The starting design is an antibody Fv modelled against a glutaredoxin domain-containing protein, with both of its chains reaching a site made mostly of loops and helices.

Target sequence: MKVTIYTTKTCGYCKATKEFFTEHDVPFTEIDVSNDQAQARAMIERSGQMGVPVILVEKKPNEQMIIGYDREALATALDISL

Starting design: VH: QVQLQESGPGLVKPSETLSLTCTVSGFSVNSFGHHWVRQAPGKGLEWLGVIFEGGRTSYNTPFTSRLTISVDTSKNQFSLKLSSVTAADTAVYYCARIFFDDNYHWGQGTLVTVSS VL: EIVLTQSPDFQSVTPKEKVTITCRASQSFIGEIHWYQQKPDQSPKLLIKHLSILASGIPSRFSGSGSGTDFTLTINSLEAEDAATYYCQQVHMLTLTFGQGTKLEIK

A model of the two together, with the target as the first chain:
């Protein structure tokens, strides 16, 4: 299982989401789009969203995208009991 | 230092196309999101649309049939075309760099009057 | 489409008073509220980003708060230079929306 989160430097919901990952021992890769134009474009193209956070949960062969800080959606995608 | 400056005709006739250019200095125009926002006299701010790196655009719904935003990287400019204007399109037009939580920069605005 | 409704539309206020401006979203959205200040004949200026983070150079008498669909801008001990129009702003999907504005005048 691979978890990627797209963030910006001062995004409050991004911070809350990363805290949720840490609280539940979920390893993740962070992509800070604040100064990465190619990754910002990739995020917008994949999600249809120009706001953060955008979370990609990859469980081969499937993938799920969660937009925004949504504890229930994150827990379901990550097989976490709240 | 990042600066944005609007330019174009201050007077446009009804039914014609309003055309404005934003000249950008201090960074490449082929980066981040570049927006047009307008403000009719005595009214609030109205977002028109954005162009992103790579050329993707998103327009506010009332303007989708009339609005074109484009980029000229050789001149470090981005542009607005609004077709079939009426008096309701009289406004101060701002170009702006609004992209996530960083790079919040606005031009000074330019008044465009639609009148016969 | 998300509509931001500010309250009040207009307020005449006395210096040193505490002022609260509200912004209500028509539905939940993913991003965070931002606040802009616009003085007469000037461009809008970012005041508060991400609900509660002051933009560079903004005095500490300004603060932002809220959750869900209800947000507030507070000016603690109003100064004369705070006479301006204030806008809340959000991003959802590929669209950006402003509130209709709140004009503050000094008595």
């Amino acid at each position: 299982m691979k978890v990627t989160i797209y963030t910006t430097k001062t995004c409050g919901y991004c911070k809350a989401t990363k805290e949720f990952f840490t609280e539940h021992d979920v390893p993740f890769t962070e992509i800070d789009v604040s100064n990465d134009q190619a990754q910002a474009r990739a995020m917008i193209e994949r999600s249809g969203q120009m706001g953060v956070p955008v979370i990609l949960v990859e469980k081969k062969p499937n993938e799920q995208m969660i937009i925004g800080y949504d504890r229930e959606a994150l827990a379901t995608a990550l097989d976490i009991s709240l | 230092q990042v600066q944005l400056q609007e330019s174009g005709p201050g007077l446009v006739k009804p039914s014609e196309t309003l055309s404005l250019t934003c000249t950008v200095s201090g960074f490449s125009v082929n980066s981040f999101g570049h927006h047009w926002v307008r403000q009719a006299p005595g009214k609030g701010l109205e977002w028109l649309g954005v162009i992103f790196e790579g050329g993707r655009t998103s327009y506010n719904t009332p303007f989708t049939s009339r609005l074109t935003i484009s980029v000229d990287t050789s001149k470090n400019q981005f542009s607005l075309k609004l077709s079939s204007v009426t008096a309701a399109d009289t406004a101060v037009y701002y170009c702006a760099r609004i992209f996530f939580d960083d790079n919040y920069h606005w031009g000074q605005g330019t008044l465009v009057t639609v009148s016969s | 489409e998300i509509v931001l409704t500010q309250s009040p539309d207009f307020q005449s206020v006395t210096p040193k008073e505490k002022v609260t401006i509200t912004c209500r979203a028509s539905q939940s959205f993913i991003g965070e509220i931002h606040w802009y200040q616009q003085k007469p004949d000037q461009s809008p200026k970012l005041l508060i980003k991400h609900l509660s983070i002051l933009a560079s150079g903004i005095p500490s008498r300004f603060s932002g708060s809220g959750s869900g669909t209800d947000f507030t801008l507070t000016i603690n001990s109003l100064e004369a230079e705070d006479a301006a129009t204030y806008y809340c702003q959000q991003v959802h999907m590929l669209t950006l929306t402003f509130g209709q504005g709140t004009k503050l005048e000094i008595k």

All structures here are predicted, and every verdict on binding is computed from them, not measured. Numbering is sequential along each chain; H: and L: mark the heavy and light chains, and target residues have no prefix.

In CDR-H3, H:F100 nestles among T8, V33, M43, M50, G51 and V52, while H:D101 hydrogen-bonds to T8 and T10. Other heavy-chain residues cover the helix carrying Q37, A40, R41 and I44. On the light chain, CDR-L3 follows the G48–M50 loop, CDR-L2 meets T10 and C11, and CDR-L1 reaches G12, Y13, Q49 and I67. This design is the baseline until a variant outranks it.

The first variant, L:K49L, replaces a framework lysine that only grazes T10. Predicted binding is weaker, and the complex cannot be modelled with confidence. So slight a contact does not explain the loss.

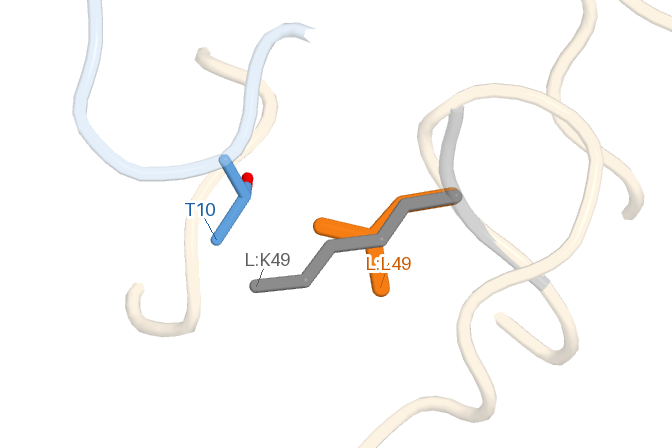
L:K49L is overlaid on the baseline pose near T10, with the old side chain gray, the new one orange and target residues blue. Each close-up shows one of several predicted models, with close polar atoms joined by dashes; the discussion ignores those that don't recur across predictions.

H:F99V/L:I53T shrinks a phenylalanine lying against A40 and I44 and puts a polar residue where isoleucine leans on T10. The pair underperforms in silico. No reliable pose emerges; lost nonpolar contact at either site could be responsible.

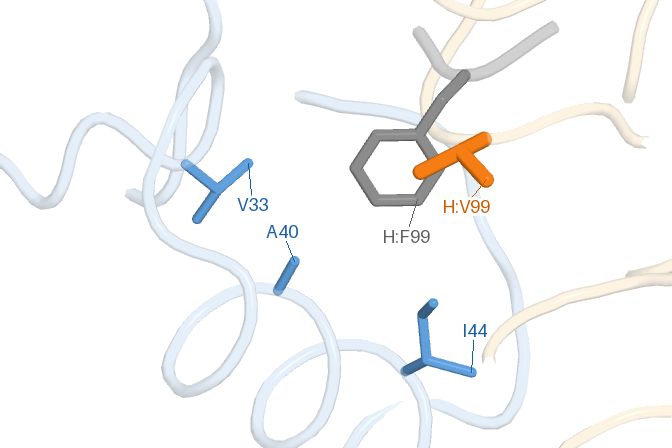
H:F99V is shown with target residues V33, A40 and I44.

H:F99E changes the same phenylalanine alone, offering A40 and I44 a carboxylate. It ranks worse than the baseline. Its placement is uncertain, but alanine and isoleucine side chains cannot compensate a charge, and both substitutions tried here fit a preference for a large hydrophobic residue.

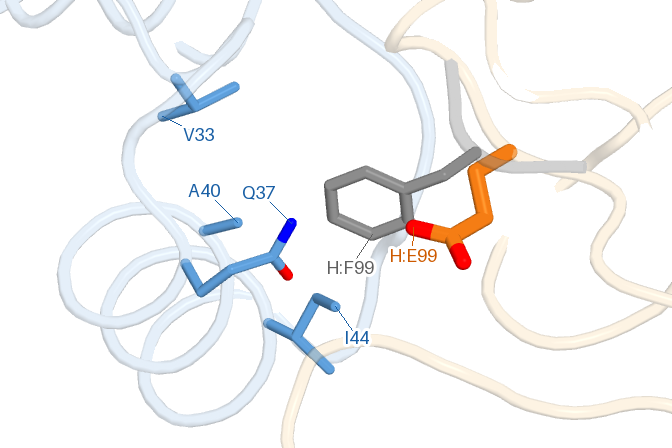
H:F99E appears beside V33, Q37, A40 and I44.

L:I53Q puts glutamine in place of the CDR-L2 isoleucine resting on T10. This variant is expected to be a weaker binder. Without a dependable pose, one can only infer that nonpolar contact with T10 matters, which would also fit the earlier pair containing L:I53T.

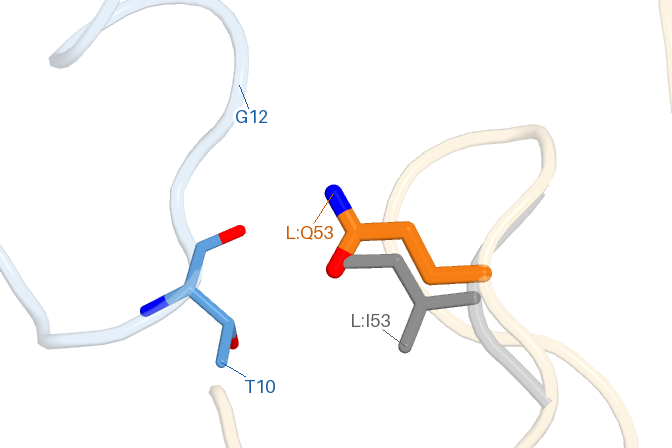
L:I53Q is laid onto the baseline pose beside T10 and G12.

H:F32Y/H:E53A adds a hydroxyl to a ring touching Q37 and removes a glutamate that contacts Q37 and forms a salt bridge with R41. Predicted binding weakens, and the docking becomes uncertain. The lost charge pair is a plausible cause, though the tyrosine may contribute.

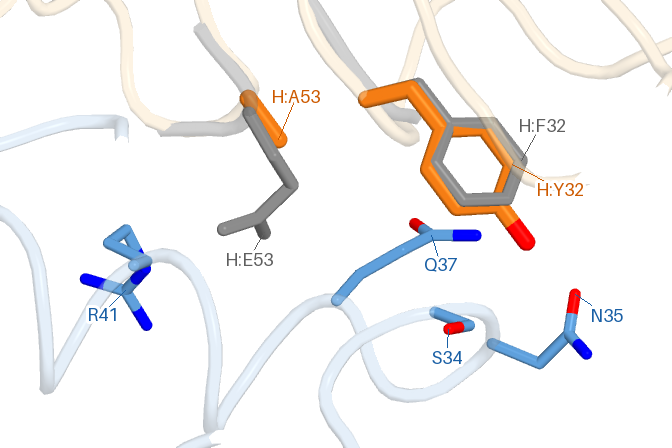
H:F32Y/H:E53A is superimposed on the baseline pose with S34, N35, Q37 and R41.

H:D101Y/L:E32V exchanges the aspartate that hydrogen-bonds to T8 and T10, along with a glutamate that bonds to the G12 backbone and lies against Y13. The combination ranks worse and yields no trustworthy complex. Neither replacement can mimic a carboxylate, so lost hydrogen bonding is a likely cause, although the two effects cannot be separated.

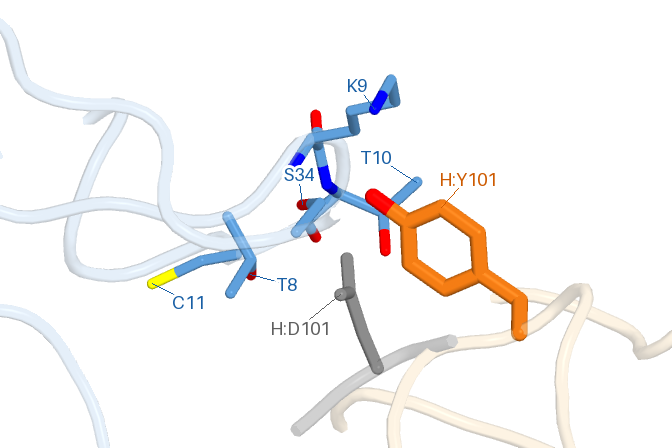
H:D101Y is placed on the baseline pose among T8, K9, T10, C11 and S34.

L:L94R brings a long, charged side chain to the CDR-L3 position covering G48, Q49 and M50. In silico, it underperforms. Its contacts cannot be assigned with confidence, but arginine probably suits this uncharged stretch less well than a compact leucine.

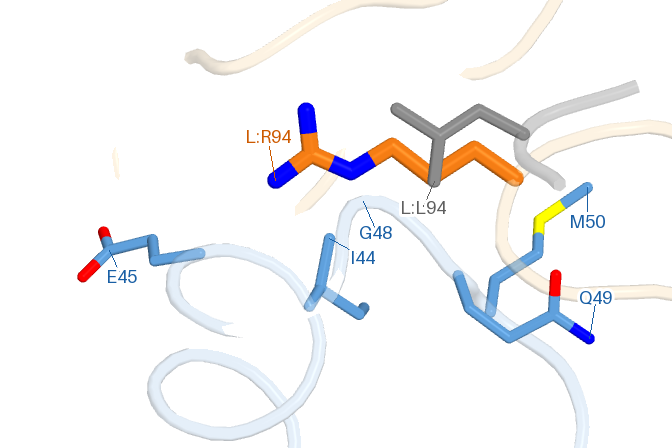
L:L94R is overlaid on the baseline pose with I44, E45, G48, Q49 and M50.

L:I30V trims a methyl group from the CDR-L1 residue touching Q49 and I67. Predicted binding is about the same, so the baseline stays. Valine keeps I67 and releases Q49, and small shifts elsewhere, including H:F32 reaching I44 and H:F100 trading G51 for A40, seem to balance out.

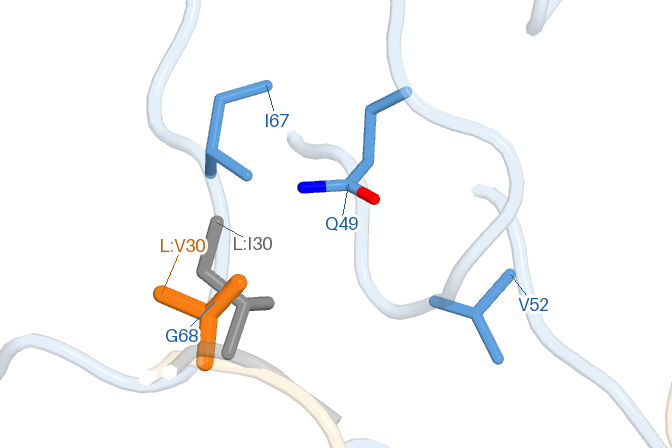
L:I30V is shown with Q49, V52, I67 and G68.

L:K49L/L:L96V repeats the framework mutation near T10 and shortens a CDR-L3 leucine that just brushes M50. The result is expected to be a weaker binder, with no well-defined pose. Because L:K49L ranks worse alone, this says little about the valine.

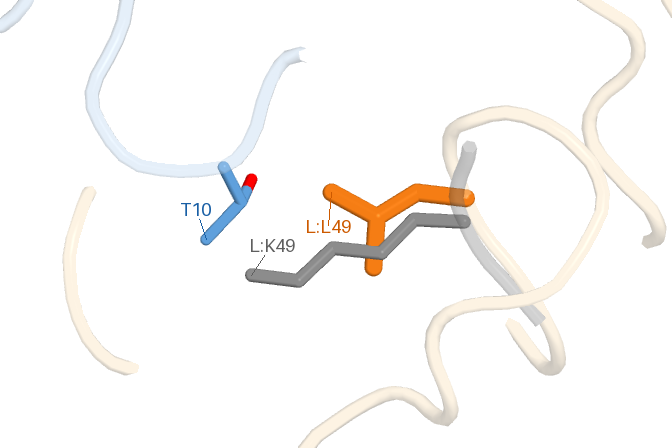
L:K49L from this pair is laid onto the baseline pose next to T10.

H:E53S/H:F100V removes both the salt bridge to R41 and the ring lodged among V33, M43, M50 and V52. It ranks below the baseline and cannot be placed reliably. Valine probably underfills that hydrophobic pocket, but the lost charge could matter too, as in the pair containing H:E53A.

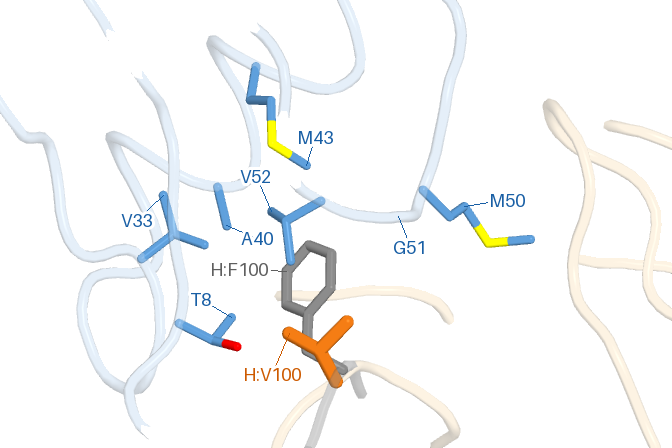
H:F100V is drawn with T8, V33, A40, M43, M50, G51 and V52.

H:R56V replaces a CDR-H2 arginine in marginal contact with I44 and E45. Here predicted binding is weaker, and the pose is unresolved. Longer-range attraction to E45 might be lost, but the direct contacts are too slight to account for the result.

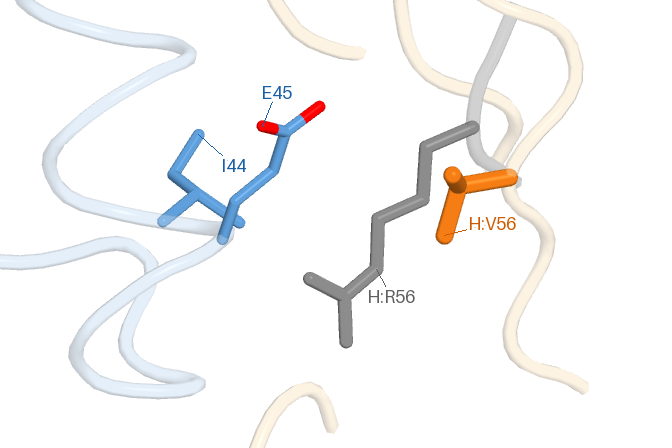
H:R56V appears alongside I44 and E45.

L:I53T/L:L94Y puts threonine at the position contacting T10 and a bulky ring at the one covering G48 to M50. The variant underperforms in silico, leaving no convincing pose. Either mutation could be at fault; together with L:I53Q and L:L94R, the result suggests that aliphatic side chains suit both sites.

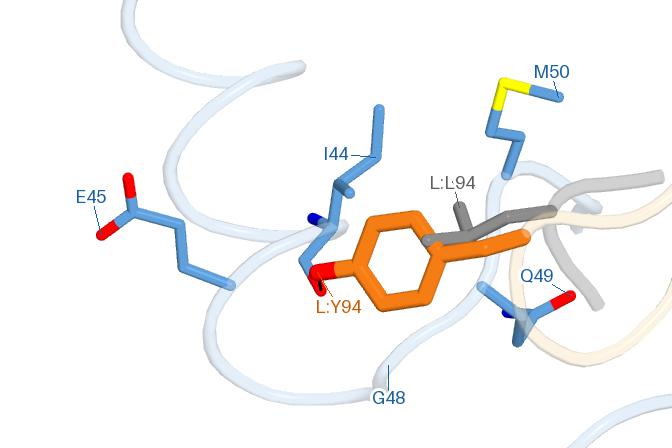
L:L94Y is shown with I44, E45, G48, Q49 and M50.

L:I30F/L:M93K enlarges the residue touching Q49 and I67 and replaces a CDR-L3 methionine whose backbone hydrogen-bonds to Q49 and M50. Predicted binding is stronger, and both mutations enter the baseline. L:F30 now lies along G68, Y69 and D70, while L:K93 preserves the backbone bonds. The ring's reach to a loop that neither isoleucine nor valine engages may explain the gain, but neither mutation is tested alone.

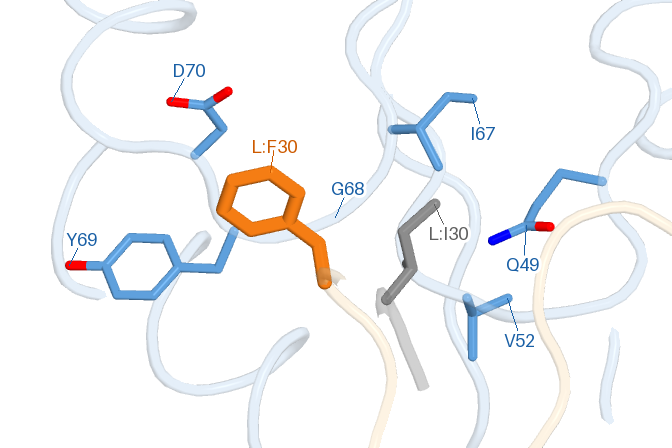
L:I30F is drawn with Q49, V52, I67, G68, Y69 and D70.

On that baseline, L:G31I adds a side chain to a CDR-L1 glycine that scarcely reaches Y13. The variant ranks far better and is carried forward. L:I31 settles against G51, V52, I67 and G68, and neighbouring L:F30 gains a backbone-to-backbone hydrogen bond with Y69, although H:F100 gives up G51. Isoleucine probably buries nonpolar surface that glycine leaves uncovered, and may also steady the loop.

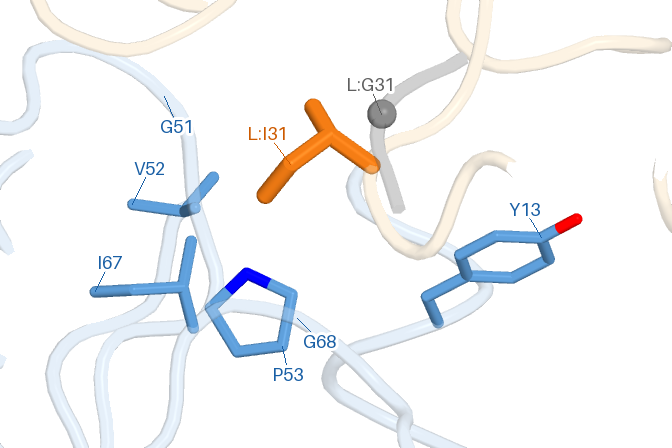
L:G31I appears among Y13, G51, V52, P53, I67 and G68.

L:K93S shortens the lysine whose main chain bonds to Q49 and M50. Predicted binding is far weaker, so lysine stays. Serine loses those bonds and only skims G48 to M50. Elsewhere, L:L94 parts from M50, H:F52 leaves I44, and H:D101 loses a hydrogen bond to S34. Since methionine and lysine both support the backbone bonds, side-chain length may matter more than charge in positioning this loop.

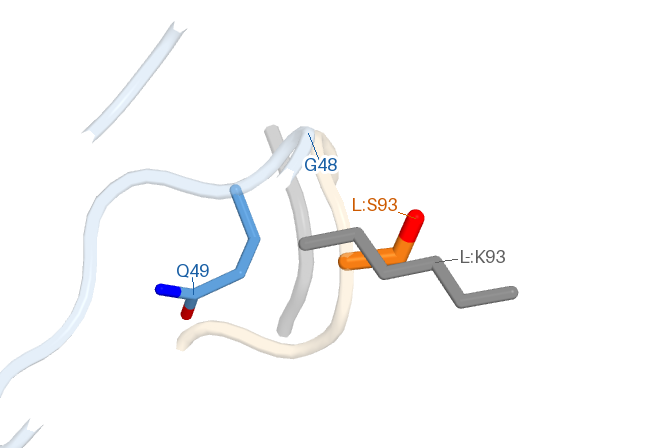
L:K93S is shown beside G48 and Q49.

The best design of the series is therefore L:I30F/L:G31I/L:M93K, which ranks far better than the start and has a confidently predicted interface.

Final design: VH: QVQLQESGPGLVKPSETLSLTCTVSGFSVNSFGHHWVRQAPGKGLEWLGVIFEGGRTSYNTPFTSRLTISVDTSKNQFSLKLSSVTAADTAVYYCARIFFDDNYHWGQGTLVTVSS VL: EIVLTQSPDFQSVTPKEKVTITCRASQSFFIEIHWYQQKPDQSPKLLIKHLSILASGIPSRFSGSGSGTDFTLTINSLEAEDAATYYCQQVHKLTLTFGQGTKLEIK

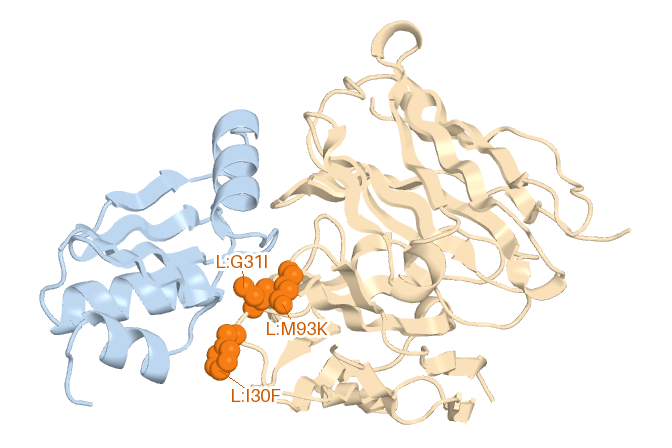
The whole final complex shows the target in pale blue and the binder in pale orange, with side chains that differ from the start as orange spheres.

Against this target, the predictions favor hydrophobic bulk in CDR-L1: an aromatic ring at L:30 along G68 to D70 and, most clearly, isoleucine at L:31 against V52 and I67. In CDR-L3 they favor a long side chain at L:93, with its backbone bonded to Q49 and M50, and leucine at L:94. The preferred heavy chain keeps H:F52 and H:F99 on the nonpolar surface around A40 and I44, and H:F100 among V33, M50 and V52. Carboxylates at H:53, H:101 and L:32 engage R41, the T8–T10 loop and the G12–Y13 backbone, respectively, although these three and H:F100 are mutated only in pairs. The rankings argue against charge at H:99 or L:94, polar residues at L:53, serine at L:93, and aliphatic replacements for the peripheral L:K49 and H:R56.